The target is GreB, a bacterial transcription elongation factor that helps rescue backtracked RNA polymerase. The site is a mostly helical surface with an adjoining loop.

Target sequence: MNKAFVKESERDDDDDLPEAQALPAGTRNYMTPEGYARLRDELAHLMNVERPSVVQVVSWAASNGDRSENGDYLYGKKRLREIDRRMRFLTKRLDIAEVVDASLQPNRDQIFFGATVVYAGKSGEAQRVSIVGVDEAEPLAGKISWISPVARALIKAREGDTVTLRTPGGVEALDILEVHYPEPAVE

Starting nanobody (VHH): EVQLVESGGGVVQPGGSLRLSCAASGFTILLYGMSWVRQAPGKGPEWVSSIRAIRGSTLYADSVKGRFTISRDNSKNTLYLQMNSLRPEDTALYYCARDKTYNPGRGFDYSSQGTLVTVSS

Modelled complex:
Amino acid sequence: MNKAFVKESERDDDDDLPEAQALPAGTRNYMTPEGYARLRDELAHLMNVERPSVVQVVSWAASNGDRSENGDYLYGKKRLREIDRRMRFLTKRLDIAEVVDASLQPNRDQIFFGATVVYAGKSGEAQRVSIVGVDEAEPLAGKISWISPVARALIKAREGDTVTLRTPGGVEALDILEVHYPEPAVE
Amino acid sequence: EVQLVESGGGVVQPGGSLRLSCAASGFTILLYGMSWVRQAPGKGPEWVSSIRAIRGSTLYADSVKGRFTISRDNSKNTLYLQMNSLRPEDTALYYCARDKTYNPGRGFDYSSQGTLVTVSS
Repeated sequence: MNKAFVKESERDDDDDLPEAQALPAGTRNYMTPEGYARLRDELAHLMNVERPSVVQVVSWAASNGDRSENGDYLYGKKRLREIDRRMRFLTKRLDIAEVVDASLQPNRDQIFFGATVVYAGKSGEAQRVSIVGVDEAEPLAGKISWISPVARALIKAREGDTVTLRTPGGVEALDILEVHYPEPAVE
Repeated sequence: EVQLVESGGGVVQPGGSLRLSCAASGFTILLYGMSWVRQAPGKGPEWVSSIRAIRGSTLYADSVKGRFTISRDNSKNTLYLQMNSLRPEDTALYYCARDKTYNPGRGFDYSSQGTLVTVSS
């Protein structure tokens, strides 16, 4: 049996993160396996493909004249700063990530991180949402952050429960119709 | 194609040292957790050491702590195991492995063939 130790990342100060993407203080960085892989692949692409390409453009532009007057040089340097900022962000988020494999959830009728939930609210129409990490949220695709108001109302409830969503406009009952998790991978 | 190719095994006297290398291709080693595992003749696999993705925090089995050092060289995409103060009970087939997920206690998705280390007086 392989014994592997996974040390939870020592939490770094989040002041280096973009303001729009900063985690609230004390918030865990839960992430699906798919979300972790997606962010890791983006970082790899920036490291191995995009940054080297832009470096070549900057080097070429620098060799063709006064760098202070070369628009291609200035634009390329701006792009490098953007890439480096994104790479720092991804590095920090991946480092503090706590990957939760929803396929291993034993309580499959109860809502936890990684669940896909079908519920009905005040409209009466069924809605389908998947509870994902903060960095994975895509509300138009039905992927909601686990810290969102809807996710907070749903978490720990079970199929058949009615939960309360509190909004500035009032209180809304959510009827939980179905809870789904991915099936475990074979082997 | 993901490949892990190890080298550096051999025969050494007790108290001696060896350095194992594991060259990775098909992925960026910095972005994955990596481990060394050994298997003594007639025994099951034994985890030896791991290095965490990105920050590179290291962990060691109690049996090797203080004697073995895991490291990586990201520019060469290579994992290392420096083994000092070797003992006869360190005799085993050593292989490197890539963690299957961020939570490496769940197993490995790729491993090398292994290199034999023999410590004999």

GreB's helices supply P33, Y36, R40, L43, A44, M47, N48, T91, L94 and D95, and the loop adds A97 and V99. Numbering is sequential along each chain, with no antibody scheme. All structures and binding outcomes here are computed, and none is measured. Each round edits the template, meaning the best binder so far.

The first round pairs A53P with T101G. A53 only grazes target Y36 and D95, and T101 has no steady partner. Gain, loss, or wash? A predicted gain, and both edits enter the template. The new residues make no more contact than the old, but the pose shifts and binder R52 loses its salt bridge to target D95. Altered loop shape may be responsible, though neither edit can be credited alone.

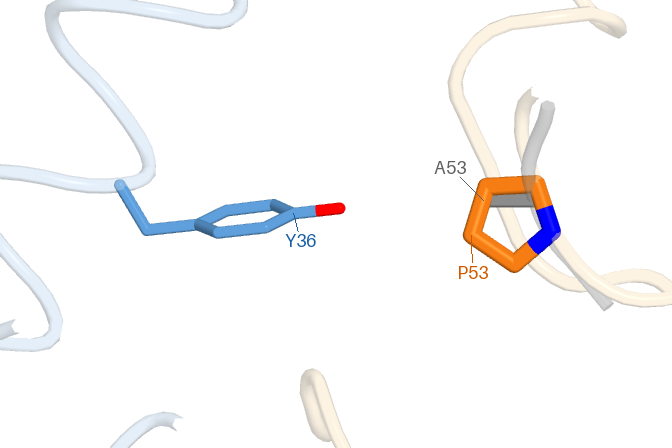
A53P beside target Y36, with the old side chain gray, the new one orange and target residues blue. The close-ups each come from a single predicted structure, whose polar contacts are dashed; the text goes by what most predictions agree on, which may be fewer bonds.

Next come L30I and Y32R, where L30 rests on target M47 and Y32 on target R40. Is this variant going to bind worse? Yes, it is predicted to, and the template stands. Both contacts survive, but R32 puts a positive charge beside R40, making repulsion the likely cost.

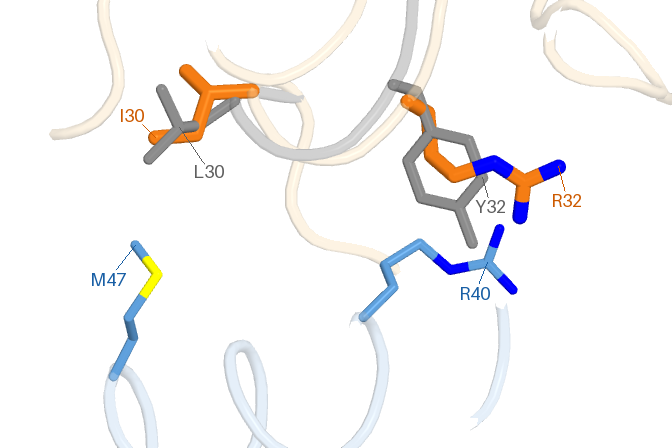
Y32R and L30I with target R40 and M47.

Binder I54 lies against target T91, and binder R106 forms a salt bridge with target D101. Are I54V and R106V together bad news for binding? Yes, the prediction worsens, and both are dropped. V54 touches T91 and D95 of GreB, while V106 has no steady contact, so the missing bridge is a plausible cause.

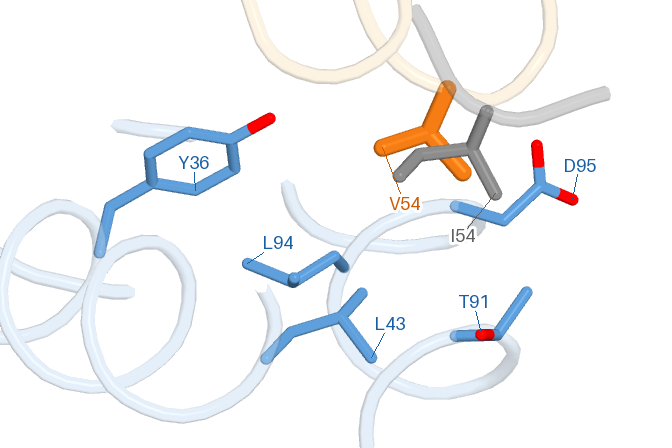
I54V among target Y36, L43, T91, L94 and D95.

Would I54P alone, replacing the isoleucine that meets target T91, tighten or loosen the grip? The modelled grip loosens greatly, and I54 stays. The variant cannot be placed on GreB with confidence. A second proline directly after P53 may constrain the loop unfavorably in this template.

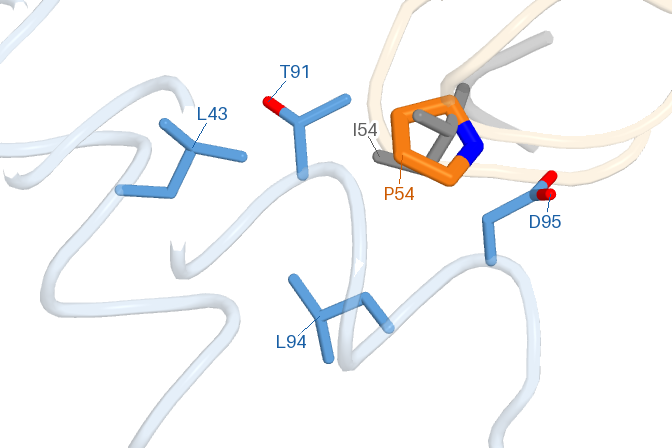
I54P with target L43, T91, L94 and D95.

L31T and Y102V arrive together. L31 nestles among target R40, L43, A44 and M47, while Y102 covers target P33, Y36 and V99. Is the pair harmful or helpful to the complex? Very harmful, by prediction, and it is discarded. No reliable pose emerges. Both side chains shrink, probably giving up nonpolar contact, but their effects cannot be separated.

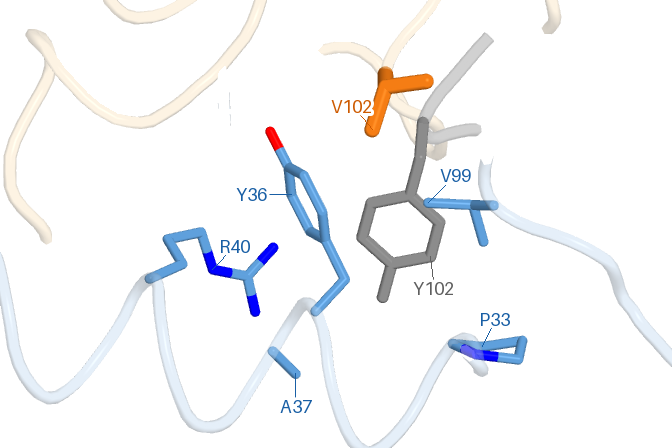
Y102V with target P33, Y36, A37, R40 and V99.

Now take R55Y with N103F. R55 leans on target D95 and forms a salt bridge with it, and N103 skims target V99. Gain, loss, or wash? A large computed loss, so the template is unchanged. The binding geometry becomes uncertain. Losing the charge pair or accommodating two new rings could be to blame.

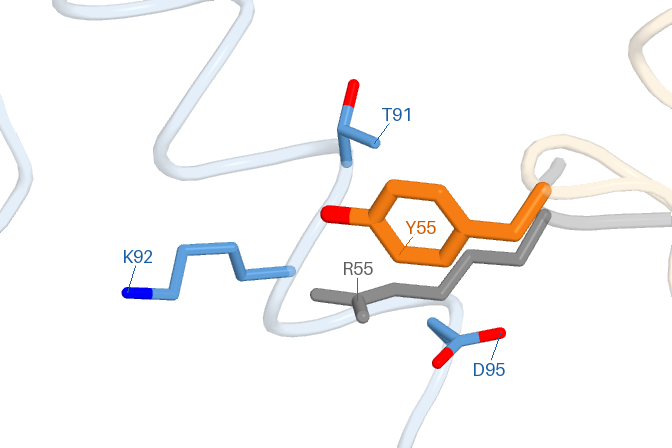
R55Y near target T91, K92 and D95.

Y32R and Y102R replace one tyrosine lying on target R40 and another on target P33, Y36 and V99. Will the variant bind worse? Yes, far worse in the prediction, and neither edit is kept. There is no trustworthy pose to inspect, but added positive charge plausibly suits neither R40 nor the largely nonpolar patch beside it.

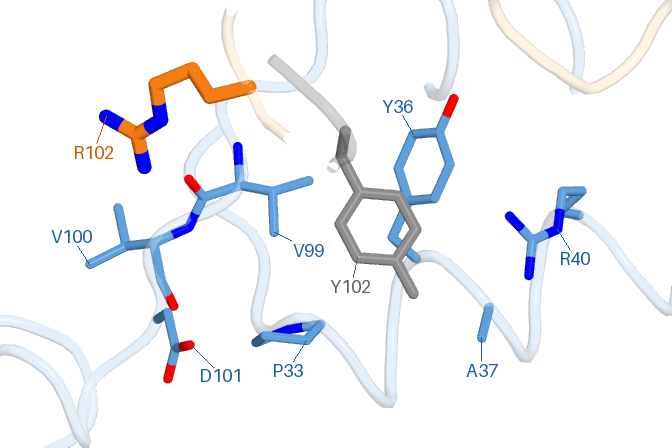
Y102R laid onto the earlier design's pose, near target P33, Y36, R40 and V99.

Y32E puts an acid in place of the ring against target R40. Is that bad news for binding? Yes, predicted binding falls sharply, and Y32 remains. Although glutamate could in principle pair with arginine, no convincing complex forms. This suggests that the ring's broad surface matters more here than an opposite charge.

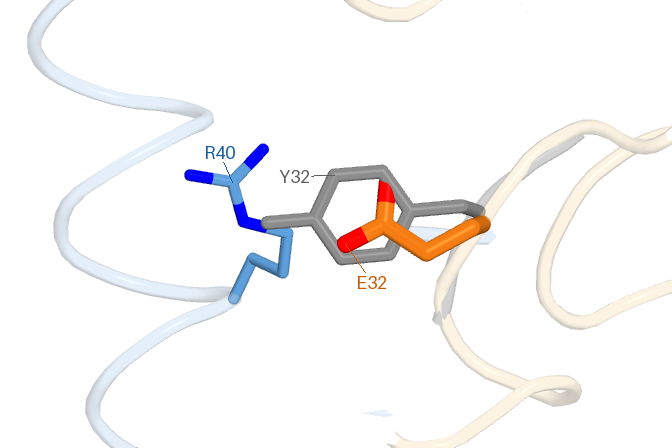
Y32E beside target R40.

Would I54E, at the residue touching target T91, tighten or loosen the grip? It is expected to loosen it severely, and is set aside. The binder finds no dependable placement, perhaps because the carboxylate would sit near nonpolar side chains and the acidic target D95.

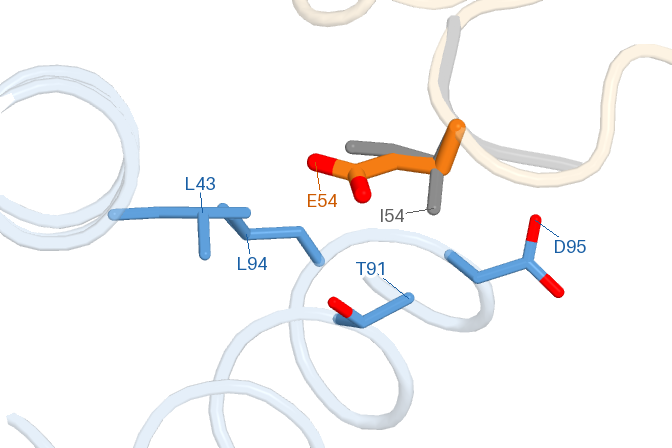
I54E laid onto the earlier design's pose, with target L43, T91, L94 and D95.

Another round combines Y32D and R52N. Y32 sits against target R40, while R52 only brushes target D95. Harmful or helpful? The computed effect is very harmful, and the template holds. No clear pose results. Removing the ring could be enough, as with Y32E, although R52N may contribute.

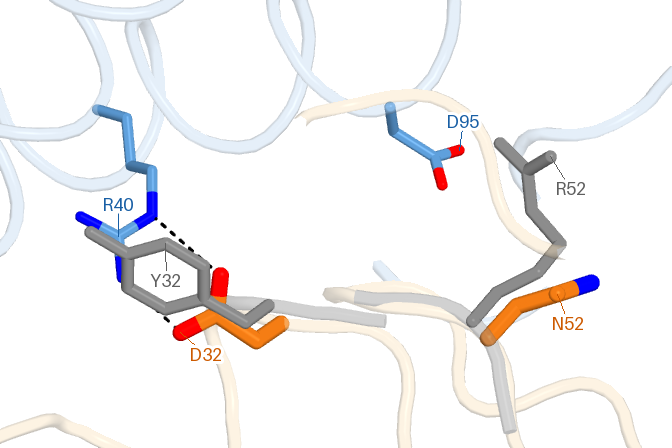
Y32D and R52N with target R40 and D95.

Y32W exchanges the tyrosine on target R40 for tryptophan. Gain, loss, or wash? A predicted gain, and W32 joins the template. It lies against the same arginine, where the larger indole probably offers more surface for packing and cation–π attraction.

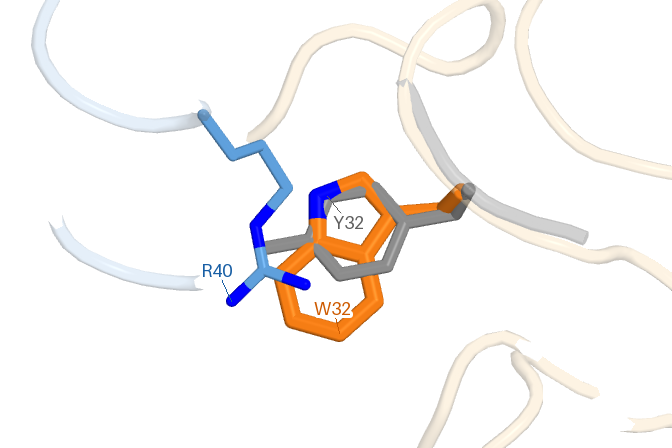
Y32W beside target R40.

T28S comes with W32Y. T28 hydrogen-bonds to target N48, and W32 contacts target R40. Is this variant going to bind worse? Yes, it is predicted to bind far worse, and is dropped. Y32 still meets R40, but S28 loses the hydrogen bond and merely grazes target M47. The smaller ring and the lost bond probably both count.

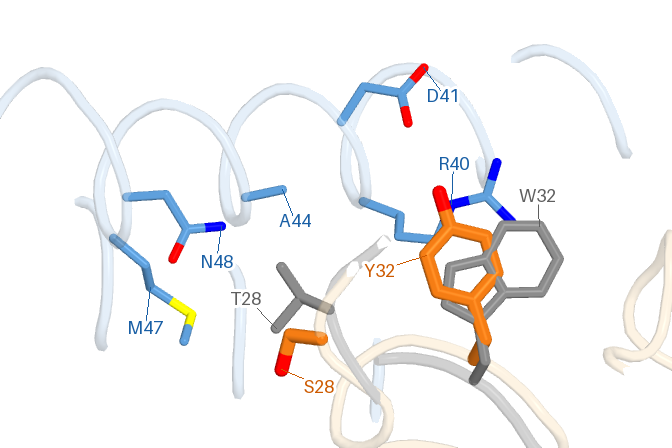
W32Y and T28S with target R40, D41, A44, M47 and N48.

W32Y is now paired with R55D, changing the ring on target R40 and the arginine bridged to target D95. Is this bad news for binding? Yes, modelled binding is worse, so W32 and R55 stay. Y32 keeps contact with R40 and adds a hydrogen bond to it, while D55 brings negative charge close to D95. Repulsion and loss of the indole are both possible causes.

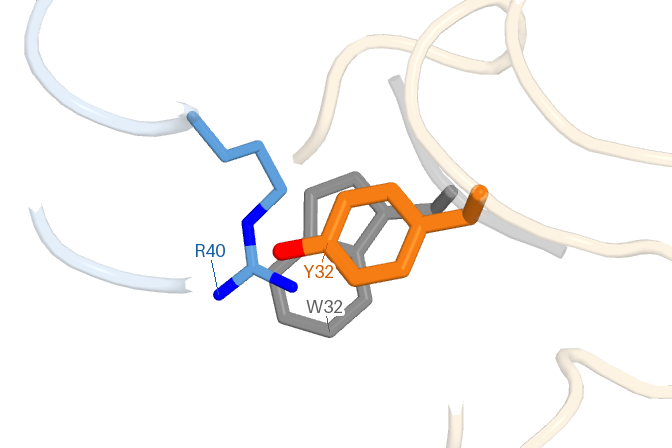
W32Y beside target R40.

Would L30Q, replacing the leucine against target M47, tighten or loosen the grip? Likely neither, as the prediction is about the same, and the template keeps L30. Q30 hardly reaches M47, which suggests that this contact contributes little.

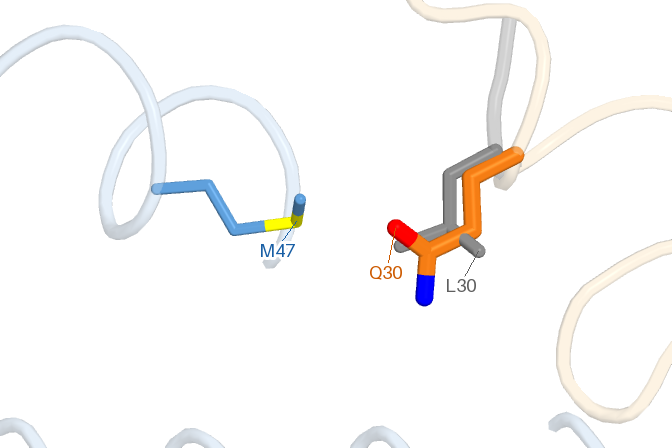
L30Q beside target M47.

In the current template, I54 touches target L94, and Y102 lies on target Y36 and V99. Are I54D and Y102F together harmful or helpful? They are predicted to be very harmful, and neither is retained. The pose is left unresolved. An acid at 54 echoes I54E, though a cost from removing the tyrosine hydroxyl cannot be excluded.

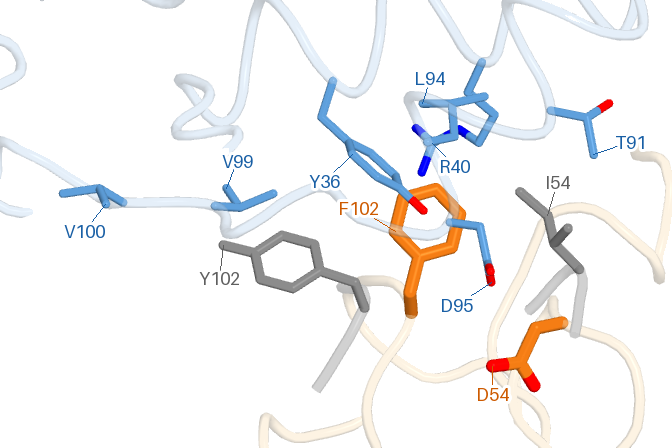
Y102F and I54D laid onto the earlier design's pose, near target Y36, L94, D95 and V99.

I54P and R55S change neighbors, one resting on target L94 and the other salt-bridged to target D95. Gain, loss, or wash? A large predicted gain, and both enter the template. P54 fits against target L43, T91, L94 and D95, and S55 hydrogen-bonds to D95 through both backbone and side chain. Binder K100 also gains a backbone hydrogen bond to target R40. Since I54P fared badly alongside Y32 and R55, proline seems to depend on context, perhaps needing the small serine, W32 or both.

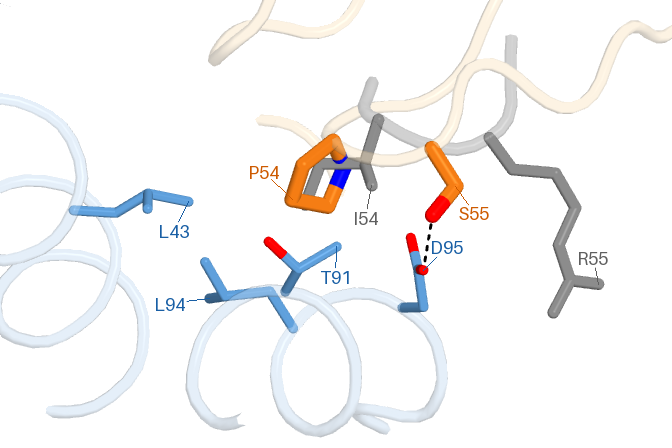
I54P and R55S with target L43, T91, L94 and D95.

W32Y alone now changes the ring against target R40. Will this variant bind worse? Yes, far worse by prediction, so W32 stays. Y32 still touches R40 and binder Y102 gains contact with target P33, but binder K100 loses its backbone hydrogen bond to R40. Tryptophan may help hold the arginine in position for that bond.

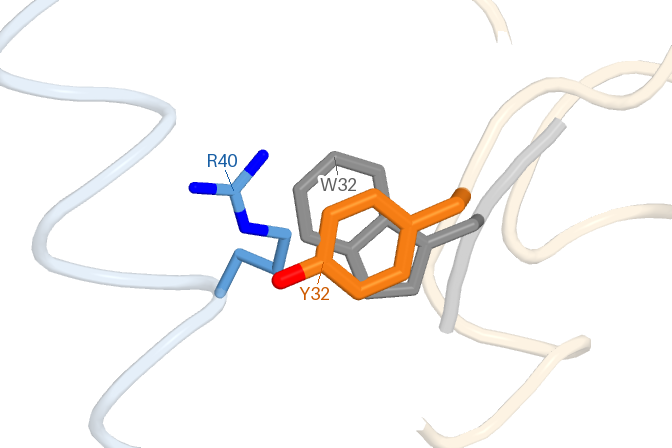
W32Y with target R40.

The best design carries Y32W, A53P, I54P, R55S and T101G. It is predicted to bind far better than the start, with a confidently modelled interface.

Final sequence: EVQLVESGGGVVQPGGSLRLSCAASGFTILLWGMSWVRQAPGKGPEWVSSIRPPSGSTLYADSVKGRFTISRDNSKNTLYLQMNSLRPEDTALYYCARDKGYNPGRGFDYSSQGTLVTVSS

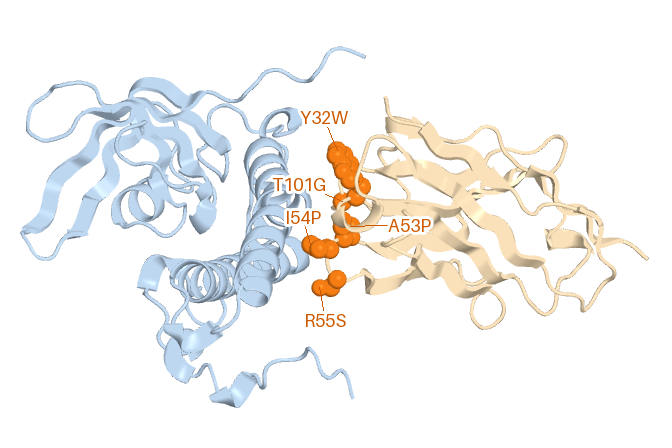
The whole final complex, with GreB pale blue, the binder pale orange and side chains that differ from the start as orange spheres.

The predictions favor a binder that surrounds target R40 with a large aromatic at 32, preferably tryptophan, and a backbone hydrogen bond from K100. Binder L31 covers the helix from target R40 to M47, binder Y102 lies on target Y36 and V99, and binder T28 hydrogen-bonds to target N48. These three look worth keeping, though each is changed only in paired edits. Binder position 30 tolerates glutamine.

Around target L94 and D95, the favored arrangement is proline at binder 53 and 54 followed by serine at 55, whose hydrogen bonds take the place of a salt bridge. The predictions argue against charged residues at 32, acids at 54, like charges beside target R40 or D95, and adopting P54 without the residues that accompany it here.